Substitutions in an antibody Fv against UPF0125 protein H6X63_06720

The target is UPF0125 protein H6X63_06720 from Xanthomonadaceae: MTSCASPTIRTPEVRVEVVLAFPRTHHSVQVELRDGARVADAIAACGLPLQAVACYAVFGERVTATTALRDGDRVELLRPLQVDPKDARRLRAARRR

The starting Fv, with VH and VL each numbered sequentially: VH: QVQLVQSGAEVKKPGASVKVSCKAFGYTSPFYQMHWVRQAPGQGLEWVGWIVINGAITKYAQKFQGRVTMTRDTSISTAYMELSRLRSDDTAVYYCARLDIENLSEGRYVWGQGTMVTVSS VL: DIQMTQSPSSVSASVGDRVTIACRASQDIEEFLNWYQQRPGKAPQLLIYAADNLASGVPSRFSGSGSGTDFTLTINSLQPEDFATYYCQQYNIEPYTFGGGTKLEIK

Predicted starting complex, target first:
């Protein structure tokens, strides 16, 4: 009987896409994670700018930081406003007048 | 409230290594980035890199690649930054700064008090 | 690497004054800019994130504006506790580079 264990046992991987979406632009990155990874693991490792993110979704459905990820999931980082930041700032400036 | 306490000041000779620790006290989530930022005396701030504590994924600024290693020991809630082959221009205060992923809506870093590393011959 | 240029390098002002500090990026960083306050002997503290959002607990006399490459921090009705050095930082593309700082001195 031959042992199936090799000296290098490959840890199962979960590959997900993390997207920071704006109304007219988006940023995305692929992240490889260990089996059992959660939304927070993908967010922490993605390298996208995080300080403007209000909530997150997987395939359009709101999730929490502890939600388990499956291979092929698409994690969306969502802003408080759904308006382009440049447009929102322009609108705020106009209202002050 | 999370508080970060860093190891004490270090004096090193050129060519040596230094390992700075950053221990978290209070409630801590396993989902955070630990950033390291340094500040030479009288100078501005410089980003060194980050480590994801839960997955041990790291990113380093190119100028530190090959000389810096960031690690963690989750059993004692401690992150480390080791800088090797020290030279005099590595003299700086080294800060750890934690970004807690579970509470991104505020996007606020928690900062350690800083660790002075002096490299002199 | 993205160069962040702050101006002025220092400014003196009186309590009650309005102060503006500029930060310019060498390339488009969208809105991904932080402003920090650093008091002598202390770690930096976040004031503004994503160019114009006040961090929790920051007084409303602080405001930020700009996008792309040109950004401004404004302090209205300057208070004695606002004596500090101010840094911008881009966080669009690693390494997350900082500006050179602006030292604010209260007359």
């Amino acid at each position: 009987m031959t042992s199936c264990a090799s000296p290098t046992i490959r840890t199962p991987e979960v590959r997900v896409e993390v997207v920071l979406a704006f109304p007219r632009t988006h940023h995305s990155v692929q992240v490889e994670l260990r089996d059992g990874a959660r939304v927070a693991d993908a967010i922490a490792a993605c390298g996208l700018p995080l300080q403007a993110v209000a909530c997150y979704a997987v395939f359009g459905e709101r999730v929490t930081a502890t939600t388990a990820l499956r291979d092929g999931d698409r994690v969306e980082l969502l802003r408080p406003l759904q308006v382009d930041p440049k447009d929102a700032r322009r609108l705020r400036a106009a209202r002050r007048r | 409230q999370v508080q970060l306490v860093q190891s004490g000041a270090e004096v090193k000779k050129p060519g040596a290594s230094v390992k700075v620790s950053c221990k978290a006290f209070g409630y801590t989530s396993p989902f955070y980035q630990m950033h390291w930022v340094r500040q030479a005396p009288g100078q501005g701030l410089e980003w060194v890199g980050w480590i994801v504590i839960n997955g041990a994924i790291t990113k380093y600024a190119q100028k530190f690649q090959g000389r810096v290693t960031m690690t963690r020991d989750t059993s004692i809630s401690t992150a480390y930054m080791e800088l090797s082959r020290l030279r005099s221009d590595d003299t700086a205060v080294y800060y750890c700064a934690r970004l807690d992923i579970e509470n991104l809506s505020e996007g606020r870093y928690v900062w350690g008090q800083g660790t002075m590393v002096t490299v002199s011959s | 690497d993205i160069q962040m240029t702050q101006s002025p390098s220092s400014v003196s002002a009186s309590v009650g004054d309005r102060v503006t500090i500029a930060c310019r990026a060498s390339q488009d960083i969208e809105e991904f800019l932080n402003w920090y306050q650093q008091r002598p002997g202390k770690a930096p503290q976040l004031l503004i994130y994503a160019a114009d959002n006040l961090a929790s607990g920051v007084p409303s006399r602080f405001s930020g504006s700009g996008s792309g490459t040109d950004f401004t921090l404004t302090i209205n009705s300057l208070q004695p506790e606002d004596f500090a050095t101010y840094y911008c930082q881009q966080y669009n593309i690693e390494p997350y580079t900082f500006g050179g700082g602006t030292k604010l001195e209260i007359k």

All structures and effects on binding are computed predictions, untested by experiment.

1. The first round makes VH I101D and VH Y109F. I101 rests against target A40, I43 and A44, and Y109 against target Q51. In the prediction, the pair appears strongly detrimental to binding, so the starting Fv remains the working design. The variant cannot be placed reliably on the target. Burying a charge against a nonpolar helix face is a likely cause, though the two substitutions are not tested separately.

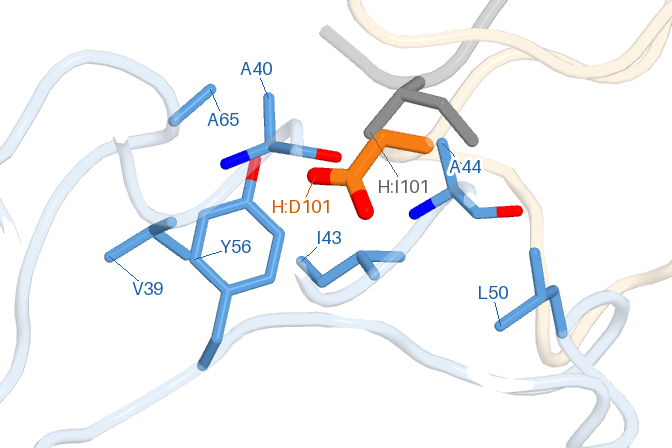
VH I101D overlaid on the earlier pose near target A40, I43 and A44, with the old side chain gray, the new one orange and target residues blue. In every panel, a dashed line is a polar contact in that particular model; only those that persist from model to model count as bonds in the text.

2. Next come VH G55T and VL E31D. G55 has no stable contact, while E31 lies against target F22 and forms a salt bridge with target R79. Taken together, they appear to favor predicted binding strongly, and both enter the working design. T55 meets target D41, and D31 keeps the salt bridge but leaves F22. VH I57 also gains contact with target A45, and VH L104 a backbone hydrogen bond with target A52. Added packing, a better-fitting short acid, or both may be responsible.

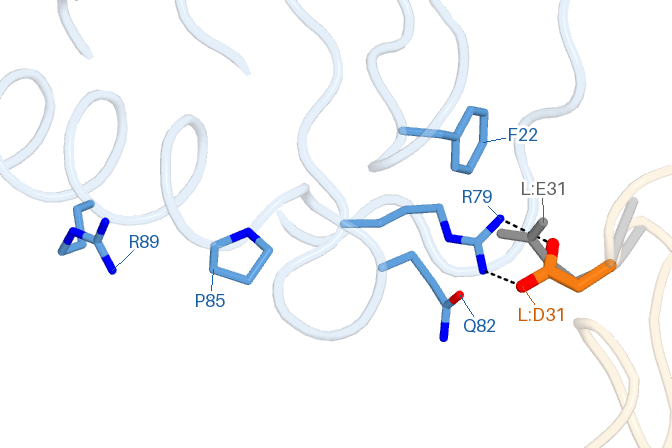
VL E31D with target F22 and R79.

3. This round combines VH F31Y, I53F and S105E with VL N92G. F31 touches target A40 and T66, and I53 has no lasting contact. S105 touches target A54 and pairs its backbone with target V53, while N92 grazes target H27 and P49. I'd call the set a predicted winner for binding, and all four carry forward. E105 adds a backbone hydrogen bond to target A52, VL F32 gains target H27, and the other substituted sites change little. Better backbone pairing may help, but no single substitution can take the credit.

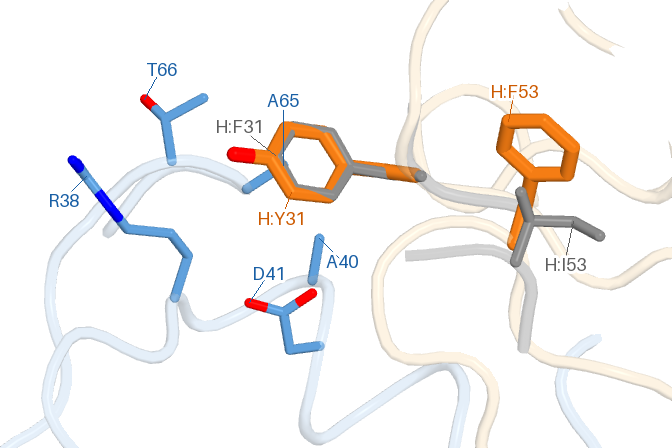
VH F31Y and I53F with target R38, A40, D41 and T66.

4. VH G107H comes with VL E30I. The G107 backbone hydrogen-bonds to target Q51; E30 touches target F22 and hydrogen-bonds to target H27. Per the model, the pair probably impairs recognition severely, and neither is kept. No dependable complex emerges. Histidine may crowd a loop suited to glycine, and an isoleucine side chain cannot hydrogen-bond.

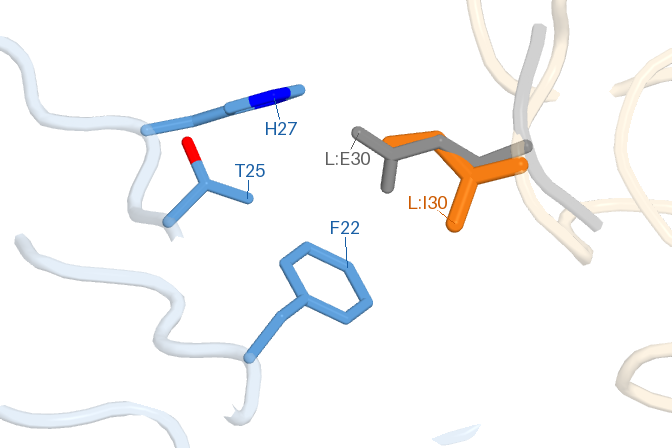
VL E30I with target F22, T25 and H27.

5. Three reversions, VH Y31F, VH E105S and VL D31E, accompany VH G107S. Beforehand, Y31 contacts target A40 and T66, E105 target A52 through A54, D31 target R79, and G107 target Q51. The set appears highly detrimental to modeled binding and is dropped. E31 retains the salt bridge, but VH 104 and 105 lose their backbone pairing, and S107 touches Q51 without the hydrogen bond. A side chain at 107 may disturb CDR-H3, although undoing earlier changes could also matter.

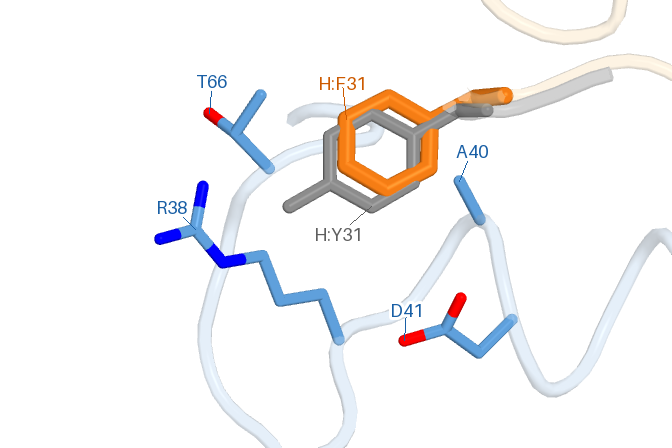
VH Y31F with target R38, A40 and T66.

6. VH E106D shortens a residue that only brushes target Q51. Taken on its own, it appears binding-neutral in the model, and the working design keeps E106. D106 has no persistent contact, suggesting that the length of this acid matters little.

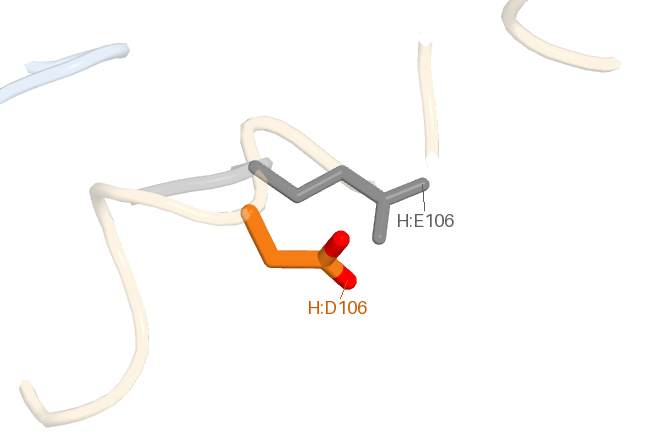
VH E106D, with no target residue near enough to draw.

7. VH W50I joins VL F32E, N34D and N53Y. W50 leans on target A45, and F32 nestles among target L20, F22, H27 and P49. N34 hydrogen-bonds to target Q51, while N53 has no regular partner. I'd call this set a heavy loser for predicted binding, and the working design stands. The model finds no convincing pose. Charges replacing a packed ring and a neutral hydrogen-bond partner are plausible causes.

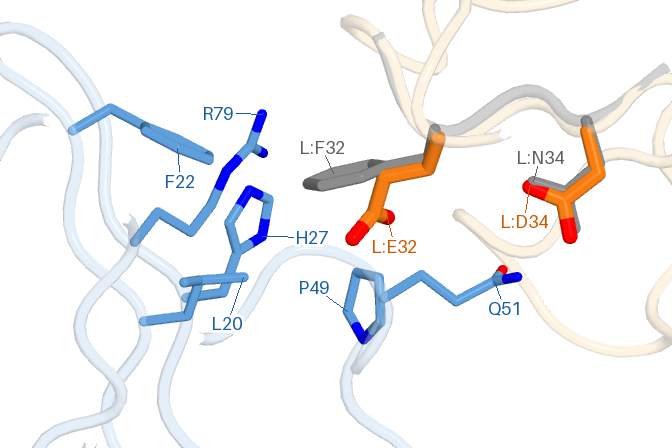
VL F32E and N34D overlaid on the earlier pose, with target L20, F22, P49 and Q51.

8. Here the substitutions are VH V52P and I57V, plus VL E30D and Y96W. V52 touches target A44 and A45, I57 target A45, and E30 target F22 and H27; Y96 skims target G47. Per the model, they probably impair recognition greatly, and none is retained. D30 adds a salt bridge to target R24 and a hydrogen bond to target T25, but the Fv shifts. VH Q33 loses A44, VH W50 loses A45, and P52 has no stable contact. Losses along the helix seem to outweigh the new polar bonds.

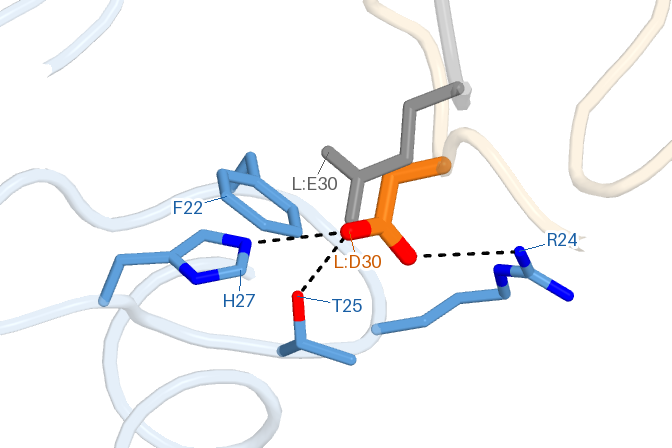
VL E30D with target F22, R24, T25 and H27.

9. VL A50D replaces a small residue in light contact with target A52 and R79. It appears sharply detrimental to computed binding, so alanine stays. D50 presses against target A52 without bridging to R79, and the pose moves, breaking the contacts of VH Q33 with target A44 and VH W50 with target A45. The site probably has little room for a larger, charged group, even with an arginine nearby.

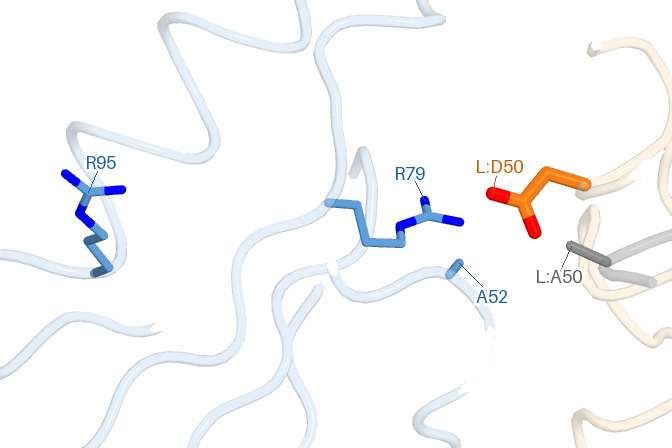
VL A50D with target A52, R79 and R95.

10. This round makes VL D31L, Y49E, A50S and E94Y. D31 bridges to target R79, and Y49 lies on target A52. A50 brushes both of those, and E94 grazes target G47. Taken as a group, they appear to disfavor predicted binding strongly and are discarded. S50 hydrogen-bonds to R79 and Y94 to the G47 backbone, while L31 trades the salt bridge for target F22. The Fv shifts, and VH Q33 and W50 again lose helix contacts, which the new bonds apparently cannot replace.

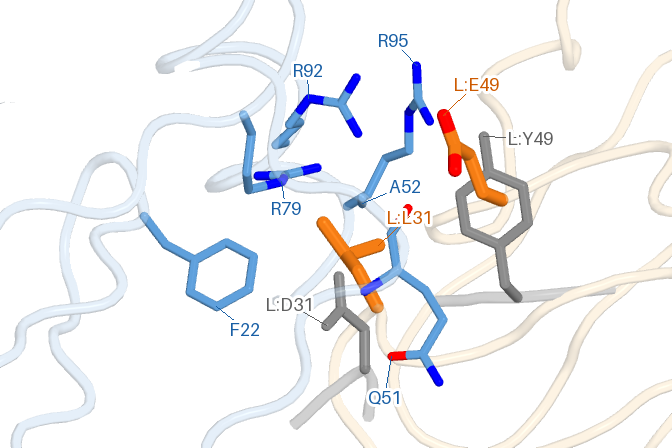
VL D31L and Y49E with target F22, A52 and R79.

11. VH Q33I, L99I and E102G come with VL F32M. Q33 touches target A44 and hydrogen-bonds to its backbone, L99 skims target L50, and E102 meets target A65. F32 sits among target L20, F22, H27 and P49. I'd call the combination a loser for modeled binding by a wide margin, and it is not adopted. In a shifted pose, I33 lacks the hydrogen bond and M32 keeps only F22 and P49. Losing either the amide anchor or the broad ring could be costly.

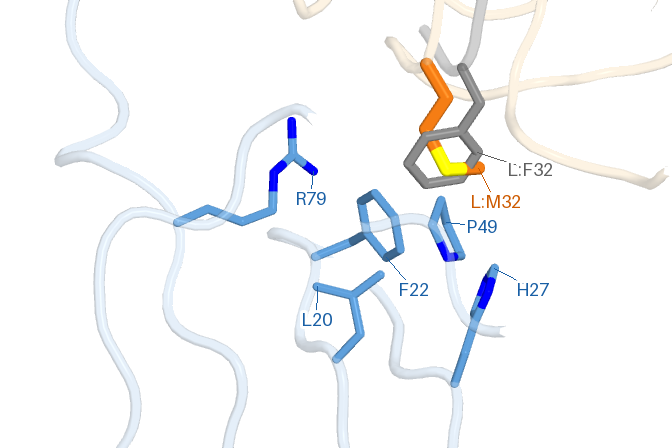
VL F32M with target L20, F22, H27 and P49.

12. VL F32Y and N53D alter that same ring and a residue without stable target contact. Per the model, the pair probably impairs recognition markedly, leaving the working design unchanged. Y32 holds target L20 and P49 but loses target F22 and H27, and D53 finds no partner. VH L104 and E105 lose backbone bonds to target A52 and V53. The added hydroxyl may fit poorly, though the new charge cannot be excluded.

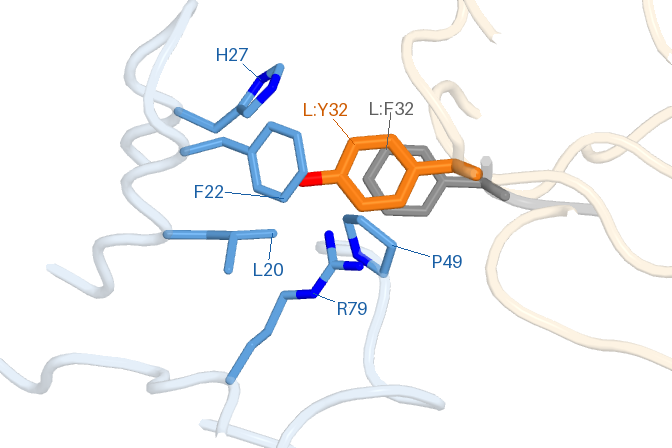
VL F32Y with target L20, F22, H27 and P49.

13. VH W50Y is combined with VL F32Y, A50L and D52E. W50 contacts target A45, F32 occupies the patch around target F22, A50 brushes target A52 and R79, and D52 has no steady partner. The set appears very detrimental to predicted binding and is set aside. Y32 again loses target F22 and H27, VL L50 presses on target A52 and R79, and VH Y50 disengages as the pose shifts. Extra bulk on VL may lever VH away from the helix.

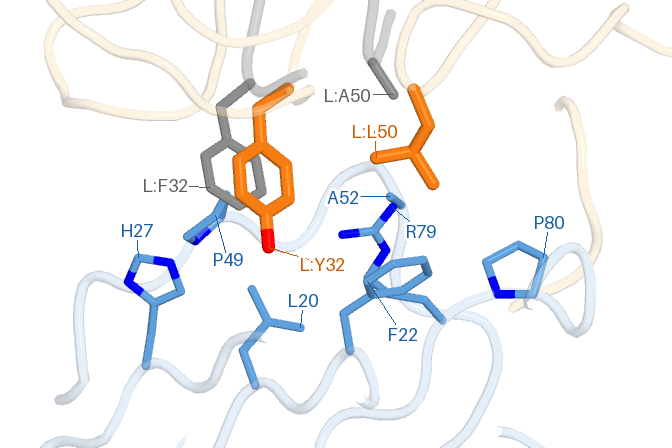
VL F32Y and A50L with target F22, H27, P49, A52 and R79.

14. VH V52A trims a side chain lying against target A44 and A45. Taken on its own, it appears to favor binding in the model and joins the working design. VH A52 touches only target A44, so its contacts do not explain the gain. A smaller residue may let its neighbors settle against the helix without the backbone constraint of proline.

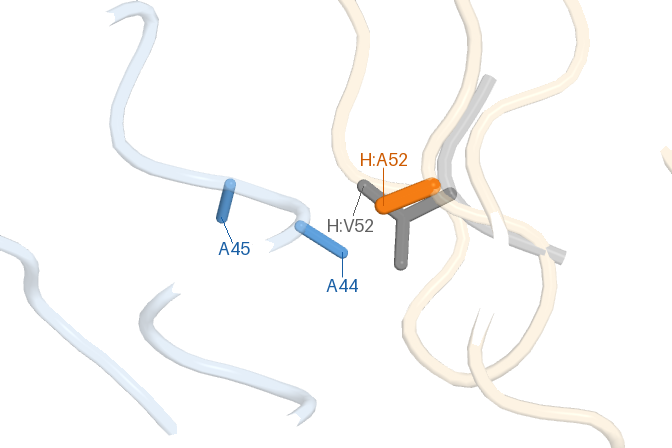
VH V52A with target A44 and A45.

15. VH L104F is paired with VL D31Q. L104 fits against target L50 and V53 and pairs its backbone with target A52; D31 bridges to target R79. I'd call the pair a decided loser for predicted binding, and after this large drop neither is kept. F104 moves to target V53, A54 and Y56 without the backbone bond, Q31 forms no salt bridge, and the pose shifts. Excess bulk, lost charge, or both could account for this.

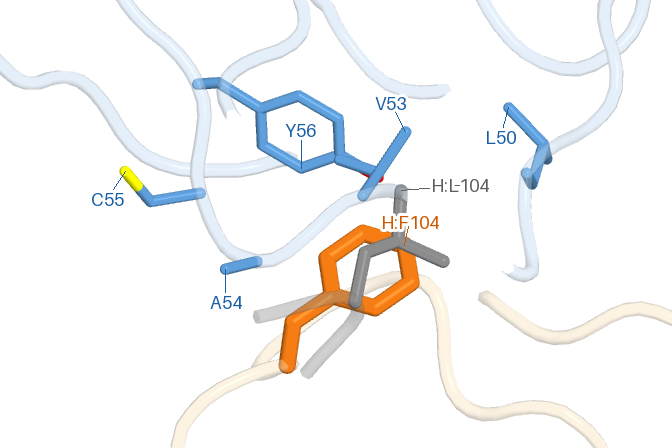
VH L104F, with the earlier binder overlaid on the new pose, near target L50, V53, A54 and Y56.

The best design comes from round 14 and is predicted to bind far better than the start. It carries VH F31Y, V52A, I53F, G55T and S105E, with VL E31D and N92G: VH: QVQLVQSGAEVKKPGASVKVSCKAFGYTSPYYQMHWVRQAPGQGLEWVGWIAFNTAITKYAQKFQGRVTMTRDTSISTAYMELSRLRSDDTAVYYCARLDIENLEEGRYVWGQGTMVTVSS VL: DIQMTQSPSSVSASVGDRVTIACRASQDIEDFLNWYQQRPGKAPQLLIYAADNLASGVPSRFSGSGSGTDFTLTINSLQPEDFATYYCQQYGIEPYTFGGGTKLEIK

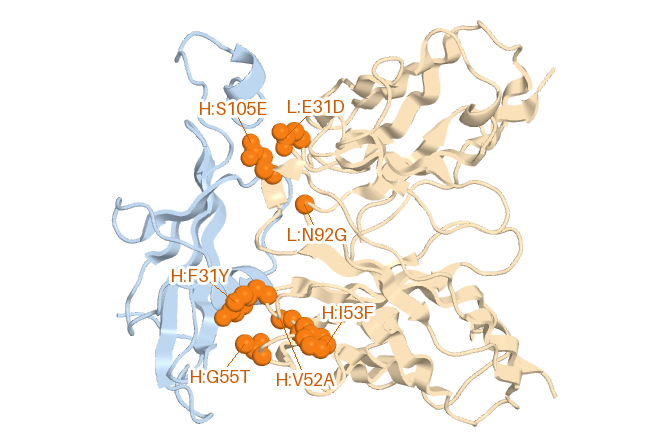
The final complex, with the target pale blue, the binder pale orange and side chains that differ from the start as orange spheres.

Along the target helix from A40 to A45, the predictions favor close packing: aromatics at VH 31 and 50, isoleucines at VH 57 and 101, threonine at VH 55 and a small alanine at VH 52. The amides of VH Q33 and N54 supply hydrogen bonds to the target A44 backbone and target D41.

Along target L50 to A54, they favor backbone hydrogen bonds from VH 104, 105 and 107, with leucine at 104 and glycine at 107, while VL N34, Y49 and Y91 surround target Q51. VL also does best with phenylalanine at 32, an acid at 31 facing target R79, a hydrogen-bonding side chain at 30 facing target H27, and alanine at 50.

The predictions disfavor charge on nonpolar patches, extra bulk at VL 32, VL 50, VH 104 or VH 107, and new contacts gained at the expense of the VH hold on the helix. Of these preferences, only those at VH 52 and VL 50 rest on single substitutions; the others are inferred from combined changes and modeled contacts.